Side-chain choices for a minibinder against a DUF1642 protein

A loop phenylalanine, surrounded by side chains from the binder's first two helices, is the landmark of this site. It belongs to a DUF1642 domain-containing protein from the Terrabacteria group, and the binder is a three-helix design of 64 residues.

Target sequence: MSSKYDDLIRFIPAIKDDNFGKWIVDHENNGTLEHPIQFPFVNYSACVRELEHAIYKFDENNPDMGIHNYGDILEKNGIKWETRSMEAADVSKLDDVAIVALLLAAVRAERFCDGALMSFLESGAVLRWLERLQEIAEQ

Starting binder: MTFQERKEVHDELNAKNPELKARSDALFAELRQLLKEGKDSSDPRMFEIIEELADIAMVSDFQQ

Computed backbone of the complex, before any changes:
């Protein structure tokens, strides 16, 4: 029997071994009129793109969990909607709703700021969230 | 995305948050200068700025 969390926790082995992608910083453009400065961005790995899709799909498939209101969920758990707070969150005190809210929030952050998701990946936060979700699913 | 295009995304997010807009403008200006100086992906200040810009955008998005 699969749990609804299987679609997320199955990424744990891949995330442990992945390099997440590569920063692209273009120095060809020094701010001349002909060559405007480009903003740095991340070219994410296939693994990360698949995880991102799975997180959005999880939200779509589980509307009863209300994780589309991730800001309110994070606030109720004492977590500010910012990278340092989310990375520092003590997962041992978080339930499944809070964890999947963190995952969705992290993926949504990349929409607004290039590299936000990379920060959560490189710090180990995404892995810690997935591992906590696995612990919960085993209970 | 060009620098200006990304800044316009942040300007729209911060439209109702003048303190956050002011901080964001300062960070974009510093980042622009670092890019013009040829800093690359190994420069820790560049990524500190990108991280703080992300935090500002996230706060502004939540307040919407």
């Amino acid at each position: 029997m699969s749990s609804k969390y299987d679609d997320l926790i199955r990424f744990i082995p891949a995330i442990k071994d992945d390099n997440f992608g590569k920063w692209i910083v273009d120095h060809e453009n020094n701010g001349t009129l002909e060559h405007p400065i480009q903003f740095p961005f991340v070219n994410y790995s296939a693994c990360v793109r698949e995880l991102e899709h799975a997180i959005y799909k999880f939200d779509e498939n589980n509307p009863d969990m209300g994780i589309h209101n991730y800001g309110d969920i994070l606030e109720k758990n004492g977590i500010k909607w910012e990278t340092r707070s989310m990375e520092a969150a003590d997962v041992s005190k978080l339930d499944d709703v809070a964890i999947v809210a963190l995952l969705l929030a992290a993926v949504r952050a990349e929409r607004f700021c290039d590299g936000a998701l990379m920060s959560f990946l490189e710090s180990g936060a995404v892995l810690r969230w997935l591992e906590r979700l696995q612990e919960i699913a085993e209970q | 995305m060009t620098f200006q295009e990304r800044k316009e995304v942040h300007d729209e997010l911060n439209a109702k948050n003048p303190e956050l807009k002011a901080r964001s403008d300062a960070l974009f200006a510093e980042l622009r200068q670092l890019l013009k100086e040829g800093k690359d992906s190994s420069d820790p200040r560049m990524f500190e700025i990108i991280e703080e810009l992300a935090d500002i955008a996230m706060v502004s998005d939540f307040q919407q």

That phenylalanine is target F39. Binder helix 1 also reaches target F112, while helix 3 runs past target W23, C113 and W81. Nothing here has been assayed, so all structures and effects on binding are a model's predictions. Each round modifies the running best and is compared with it.

1. F47L shrinks a helix 3 residue that rests against target W23. The change comes out ahead in the prediction and is carried forward. Leucine still meets W23, so an aromatic ring seems unnecessary here. Binder D40 and D61 gain contacts with target V25 and W81, while binder M58 loses a backbone hydrogen bond, leaving no single clear cause.

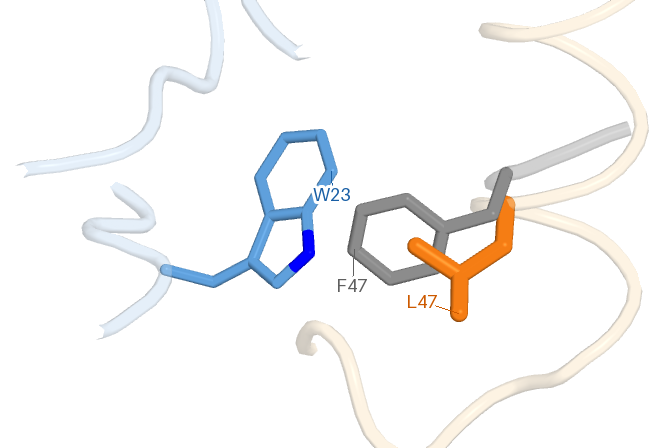
F47L beside target W23, with the old side chain in gray, the new one in orange and the target in blue. In every panel, a dashed line is a polar contact in that particular model; the text goes by what most predictions agree on, which may be fewer bonds.

2. F3L+L31D+S41A alters residues that touch target I37, F39 and W23, respectively. The calculation disfavors the set, and it is dropped. L3 and A41 keep their partners, but D31 only grazes target F39 and P40, and binder I50 loses P40. A carboxylate beside this nonpolar patch is the likeliest problem, though it is not tested alone.

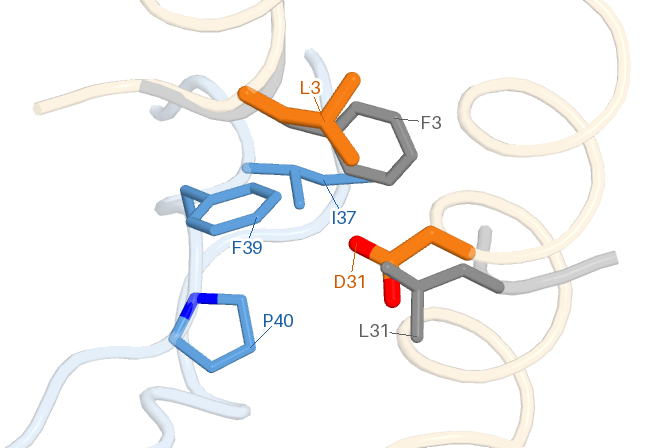
F3L and L31D with target I37, F39 and P40.

3. I50R puts a long, charged side chain where a helix 3 isoleucine lies against target W23 and P40. It is predicted to be strongly deleterious and is discarded. The arginine cannot be placed reliably; presumably this hydrophobic spot accommodates neither its length nor its charge.

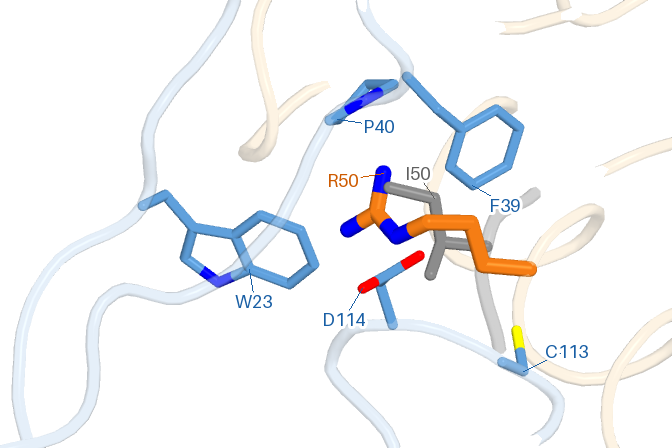
I50R among target W23, F39, P40, C113 and D114.

4. E51R reverses the charge of a helix 3 residue that, in the running best, forms a salt bridge with target R84. The calculation favors it, and it is kept. Arginine hydrogen-bonds to target T83 and pairs with target E87. This helix offers partners of both signs, and the new pairing may suit the current design better.

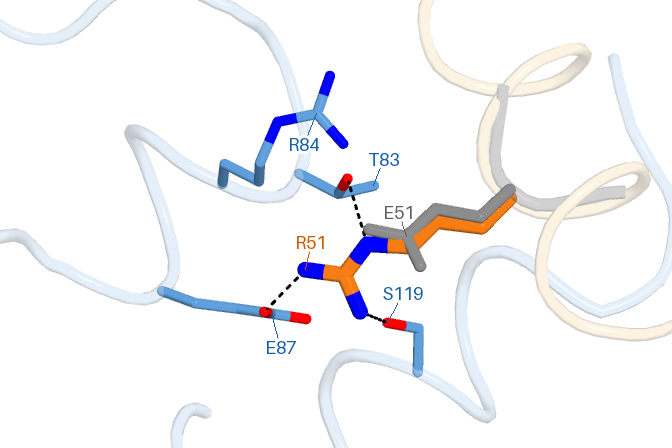
E51R near target T83, R84, E87 and S119.

5. L35W enlarges a helix 2 residue in contact with target P40. The variant comes out behind in the prediction, so leucine stays. Tryptophan reaches target H27, N30 and I37, hydrogen-bonding to H27 and the target D26 backbone. These additions may not repay its departure from P40 and binder F62's loss of target W81.

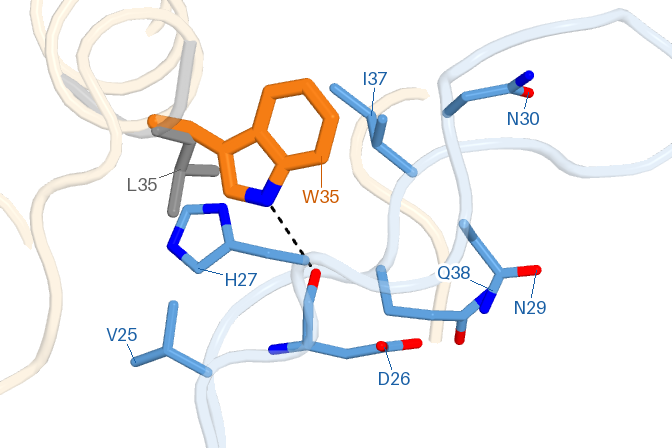
L35W alongside target D26, H27, N30 and I37.

6. A57L extends a helix 3 alanine that only brushes target F112. This is predicted to be deleterious and is not kept. Leucine makes fuller contact with the ring, but binder H10 loses its hydrogen bond to the F112 backbone, suggesting that the extra bulk displaces a useful polar interaction.

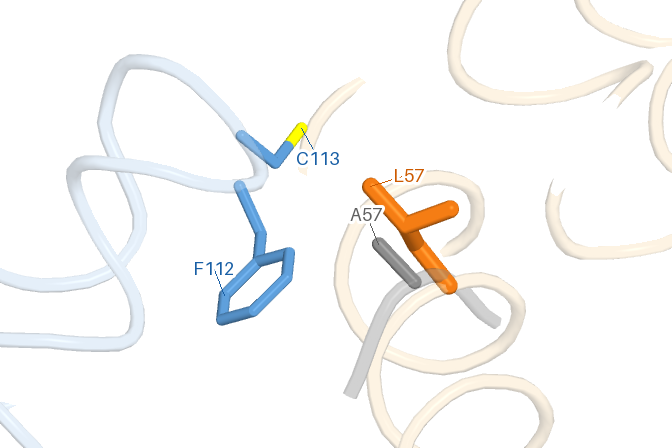
A57L next to target F112 and C113.

7. M58F replaces a helix 3 methionine nestled against target W81, E82 and A109. It is disfavored by the calculation, and methionine remains. The ring keeps W81 and A109 and trades E82 for target M86 and A105, while binder D55 loses its packing against target T83. A flexible chain may fit here better than a rigid ring.

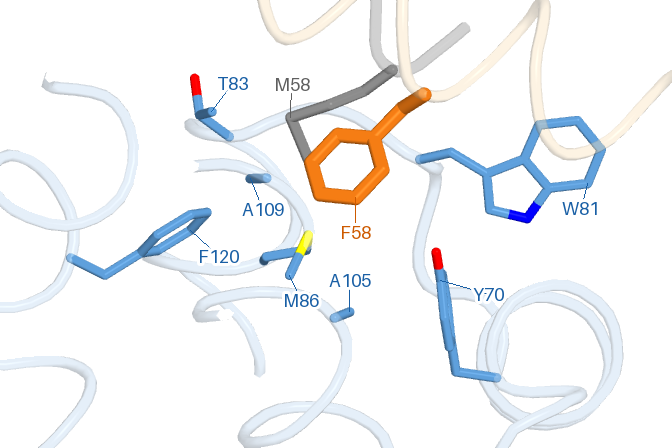
M58F with target W81, T83, M86, A105 and A109.

8. R6Y+H10M+D61V changes the binder around target F112. R6 and H10 hydrogen-bond to its backbone, and D61 leans on it. R6 also touches target F39 and pairs with target D114, while H10 touches target C113. The combination falls behind in the prediction and is dropped. Y6 bonds to the F112 and D114 backbones and V61 meets target W81 and F112, but M10 finds no lasting partner. Losing the histidine's bond is a plausible cost, although the three effects cannot be separated.

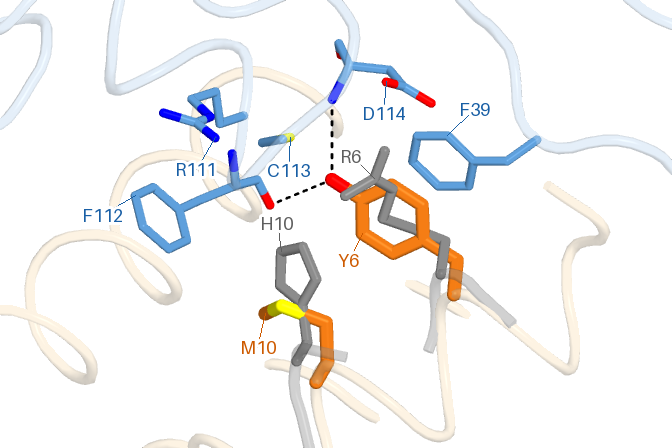
R6Y and H10M near target F39, F112, C113 and D114.

9. A54I adds bulk where helix 3 meets target C113. The predicted effect is neutral, so alanine stays. Isoleucine keeps C113 and reaches target A116; there appears to be room here, but little reward for filling it.

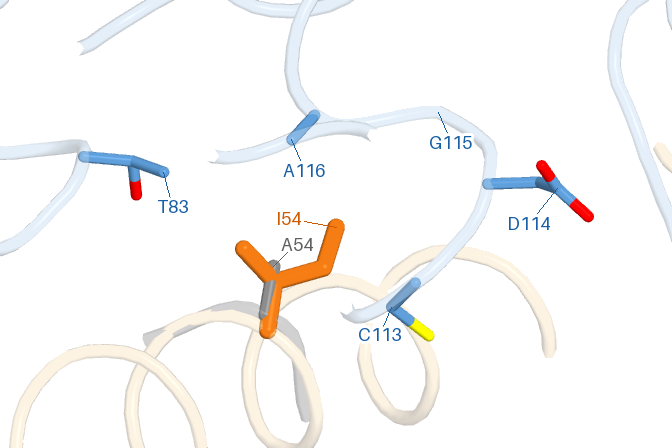
A54I facing target C113, D114, G115 and A116.

10. F62N swaps a ring near the end of helix 3, lying on target G71 and W81, for a small amide. It comes out level in the prediction and is not adopted. Asparagine retains W81 but not G71, which suggests the ring's extra reach adds little.

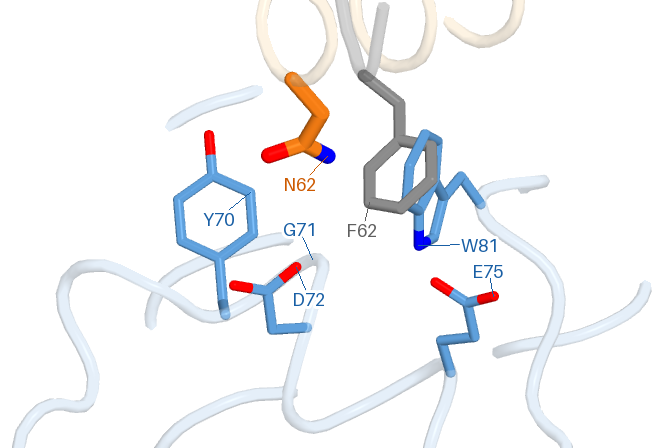
F62N with target G71, D72, E75 and W81.

11. R6Q removes the charge from the helix 1 residue that touches target F39, bonds to the target F112 backbone and pairs with target D114. The calculation strongly favors it, and it joins the running best. Glutamine gives up the salt bridge but keeps the other contacts, adding target C113 and a hydrogen bond to the D114 backbone. Binder M1, V9 and L31 also gain contacts. The shorter amide probably fits this loop's backbone more comfortably.

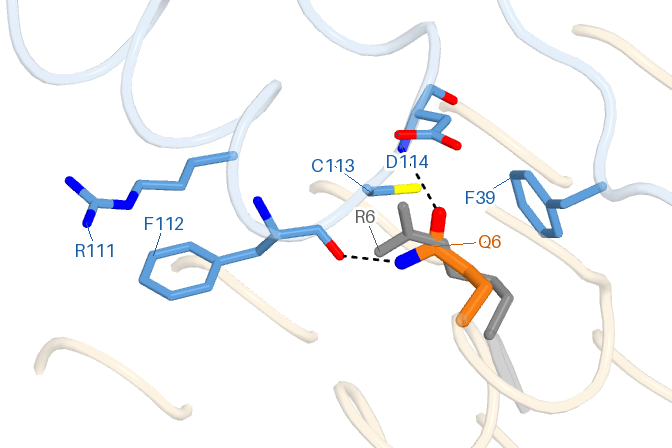
R6Q beside target F39, F112, C113 and D114.

12. F3L+S41E+Q64N involves a helix 1 residue held against target I37, a loop serine touching target W23, and a terminal residue with no stable target partner. Together they are predicted to be beneficial, and all are kept. L3 preserves the backbone hydrogen bond with I37 and adds target F39, E41 stays on W23, and N64 remains free. No single change can be credited, but F3L's presence here adds to the suspicion of L31D in round 2.

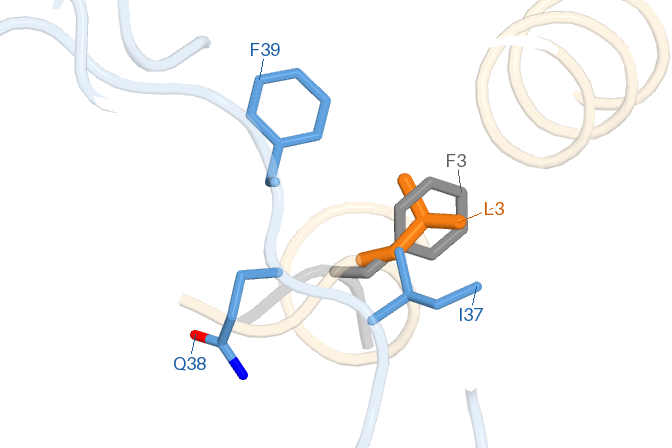
F3L against target I37, Q38 and F39.

13. F62Q puts a longer amide in place of the ring contacting target G71 and W81. The calculation shows no real preference, and phenylalanine stays. Like asparagine, glutamine holds only W81, again implying that this position need not be aromatic.

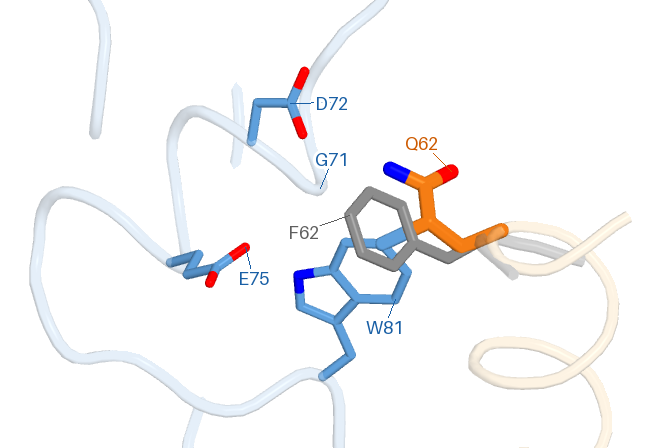
F62Q near target G71, D72, E75 and W81.

14. R51E restores glutamate where arginine now touches target T83, R84 and S119, close to R84's like charge. The reversal is predicted to be neutral, so arginine remains. Glutamate keeps T83 and forms a salt bridge with R84. The advantage in round 4 therefore seems to depend on the surrounding design.

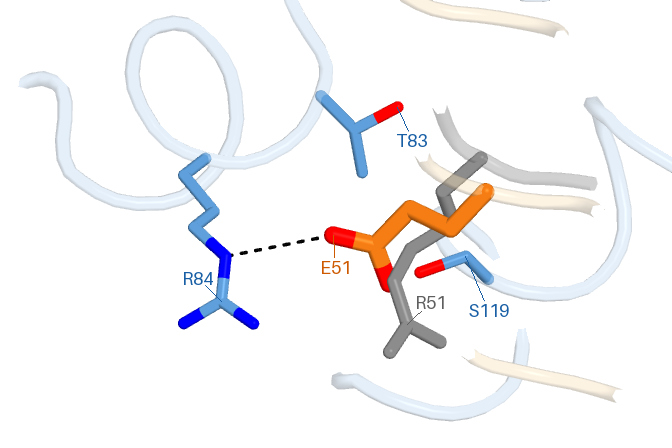
R51E with target T83, R84 and S119.

15. Q6M+R32Y+L47F spans all three helices. Q6 touches target F39 and bonds to the target F112 backbone, R32 meets target I37, and L47 meets target W23. The set comes out behind in the prediction and is dropped. Y32 and F47 keep those partners, while M6 touches F39 and target D114 without the hydrogen bond. That loss and the undoing of round 1 could both contribute.

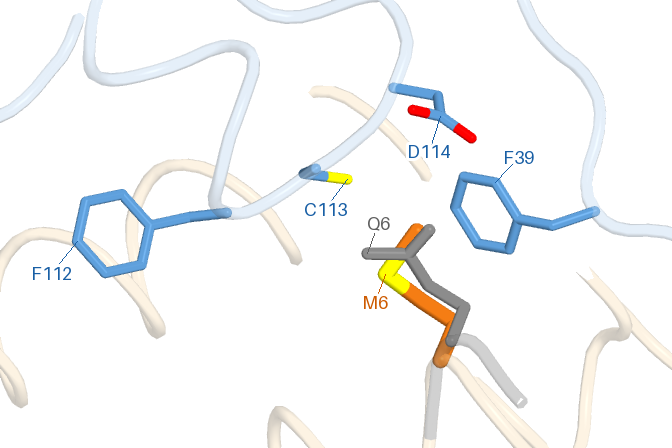
Q6M among target F39, F112, C113 and D114.

16. G38H+D40L+M58D alters a loop glycine whose backbone bonds to target H27, a loop aspartate touching target V25, and the methionine against target W81, E82 and A109. It is heavily disfavored by the calculation and discarded. H38 still engages H27, L40 leaves V25 and scarcely reaches H27, and D58 retains only W81. A short, charged residue in the methionine's largely nonpolar seat is a likely cause, though replacing glycine could also strain the loop.

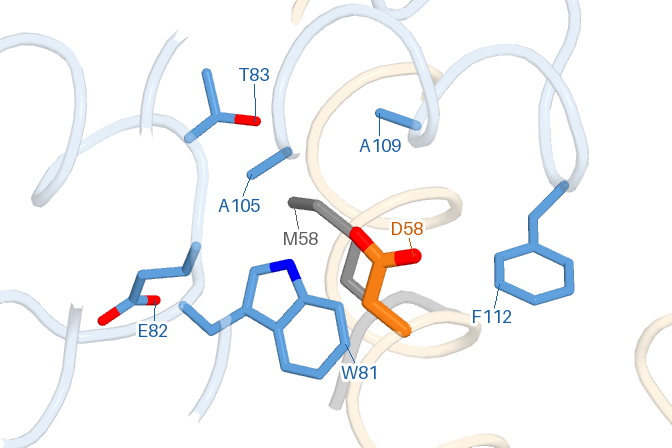
M58D beside target W81, E82 and A109.

The best design overall is the one from round 12. It carries F3L+R6Q+S41E+F47L+E51R+Q64N, comes out far ahead of the start in the prediction, and has a confidently modelled interface.

Final binder: MTLQEQKEVHDELNAKNPELKARSDALFAELRQLLKEGKDESDPRMLEIIRELADIAMVSDFQN

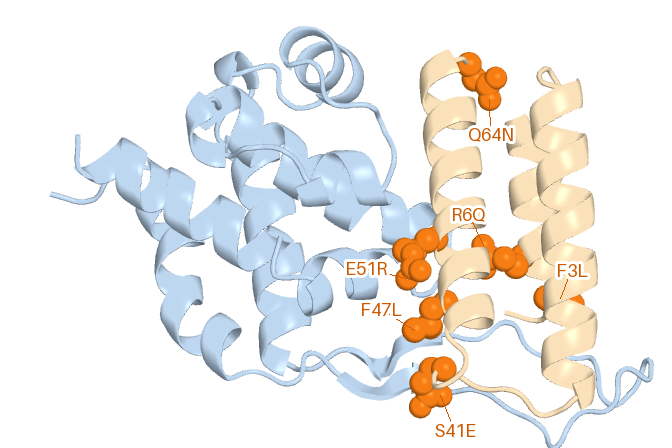
The final complex, with the target in pale blue, the binder in pale orange and side chains that differ from the start as orange spheres.

The predictions favor medium-sized aliphatic side chains over target W23, I37, F39 and P40, supplied by binder L3, L31, L35, L47 and I50, and a flexible methionine at binder 58 against target W81 and A109. At the target F112 backbone they favor hydrogen-bond donors: glutamine at binder 6, the clearest single gain, and probably histidine at 10. Binder positions 51, 54 and 62 look more tolerant, accepting either charge in the final design, a larger aliphatic group and an amide, respectively.

They argue against arginine at binder 50 and extra bulk at 35, 57 and 58. Aspartate at 31 or 58 and methionine at 6 or 10 also look unfavorable, though these appear only in combinations. On this target, a larger side chain can add contacts and still lower predicted binding, apparently by disturbing those already in place.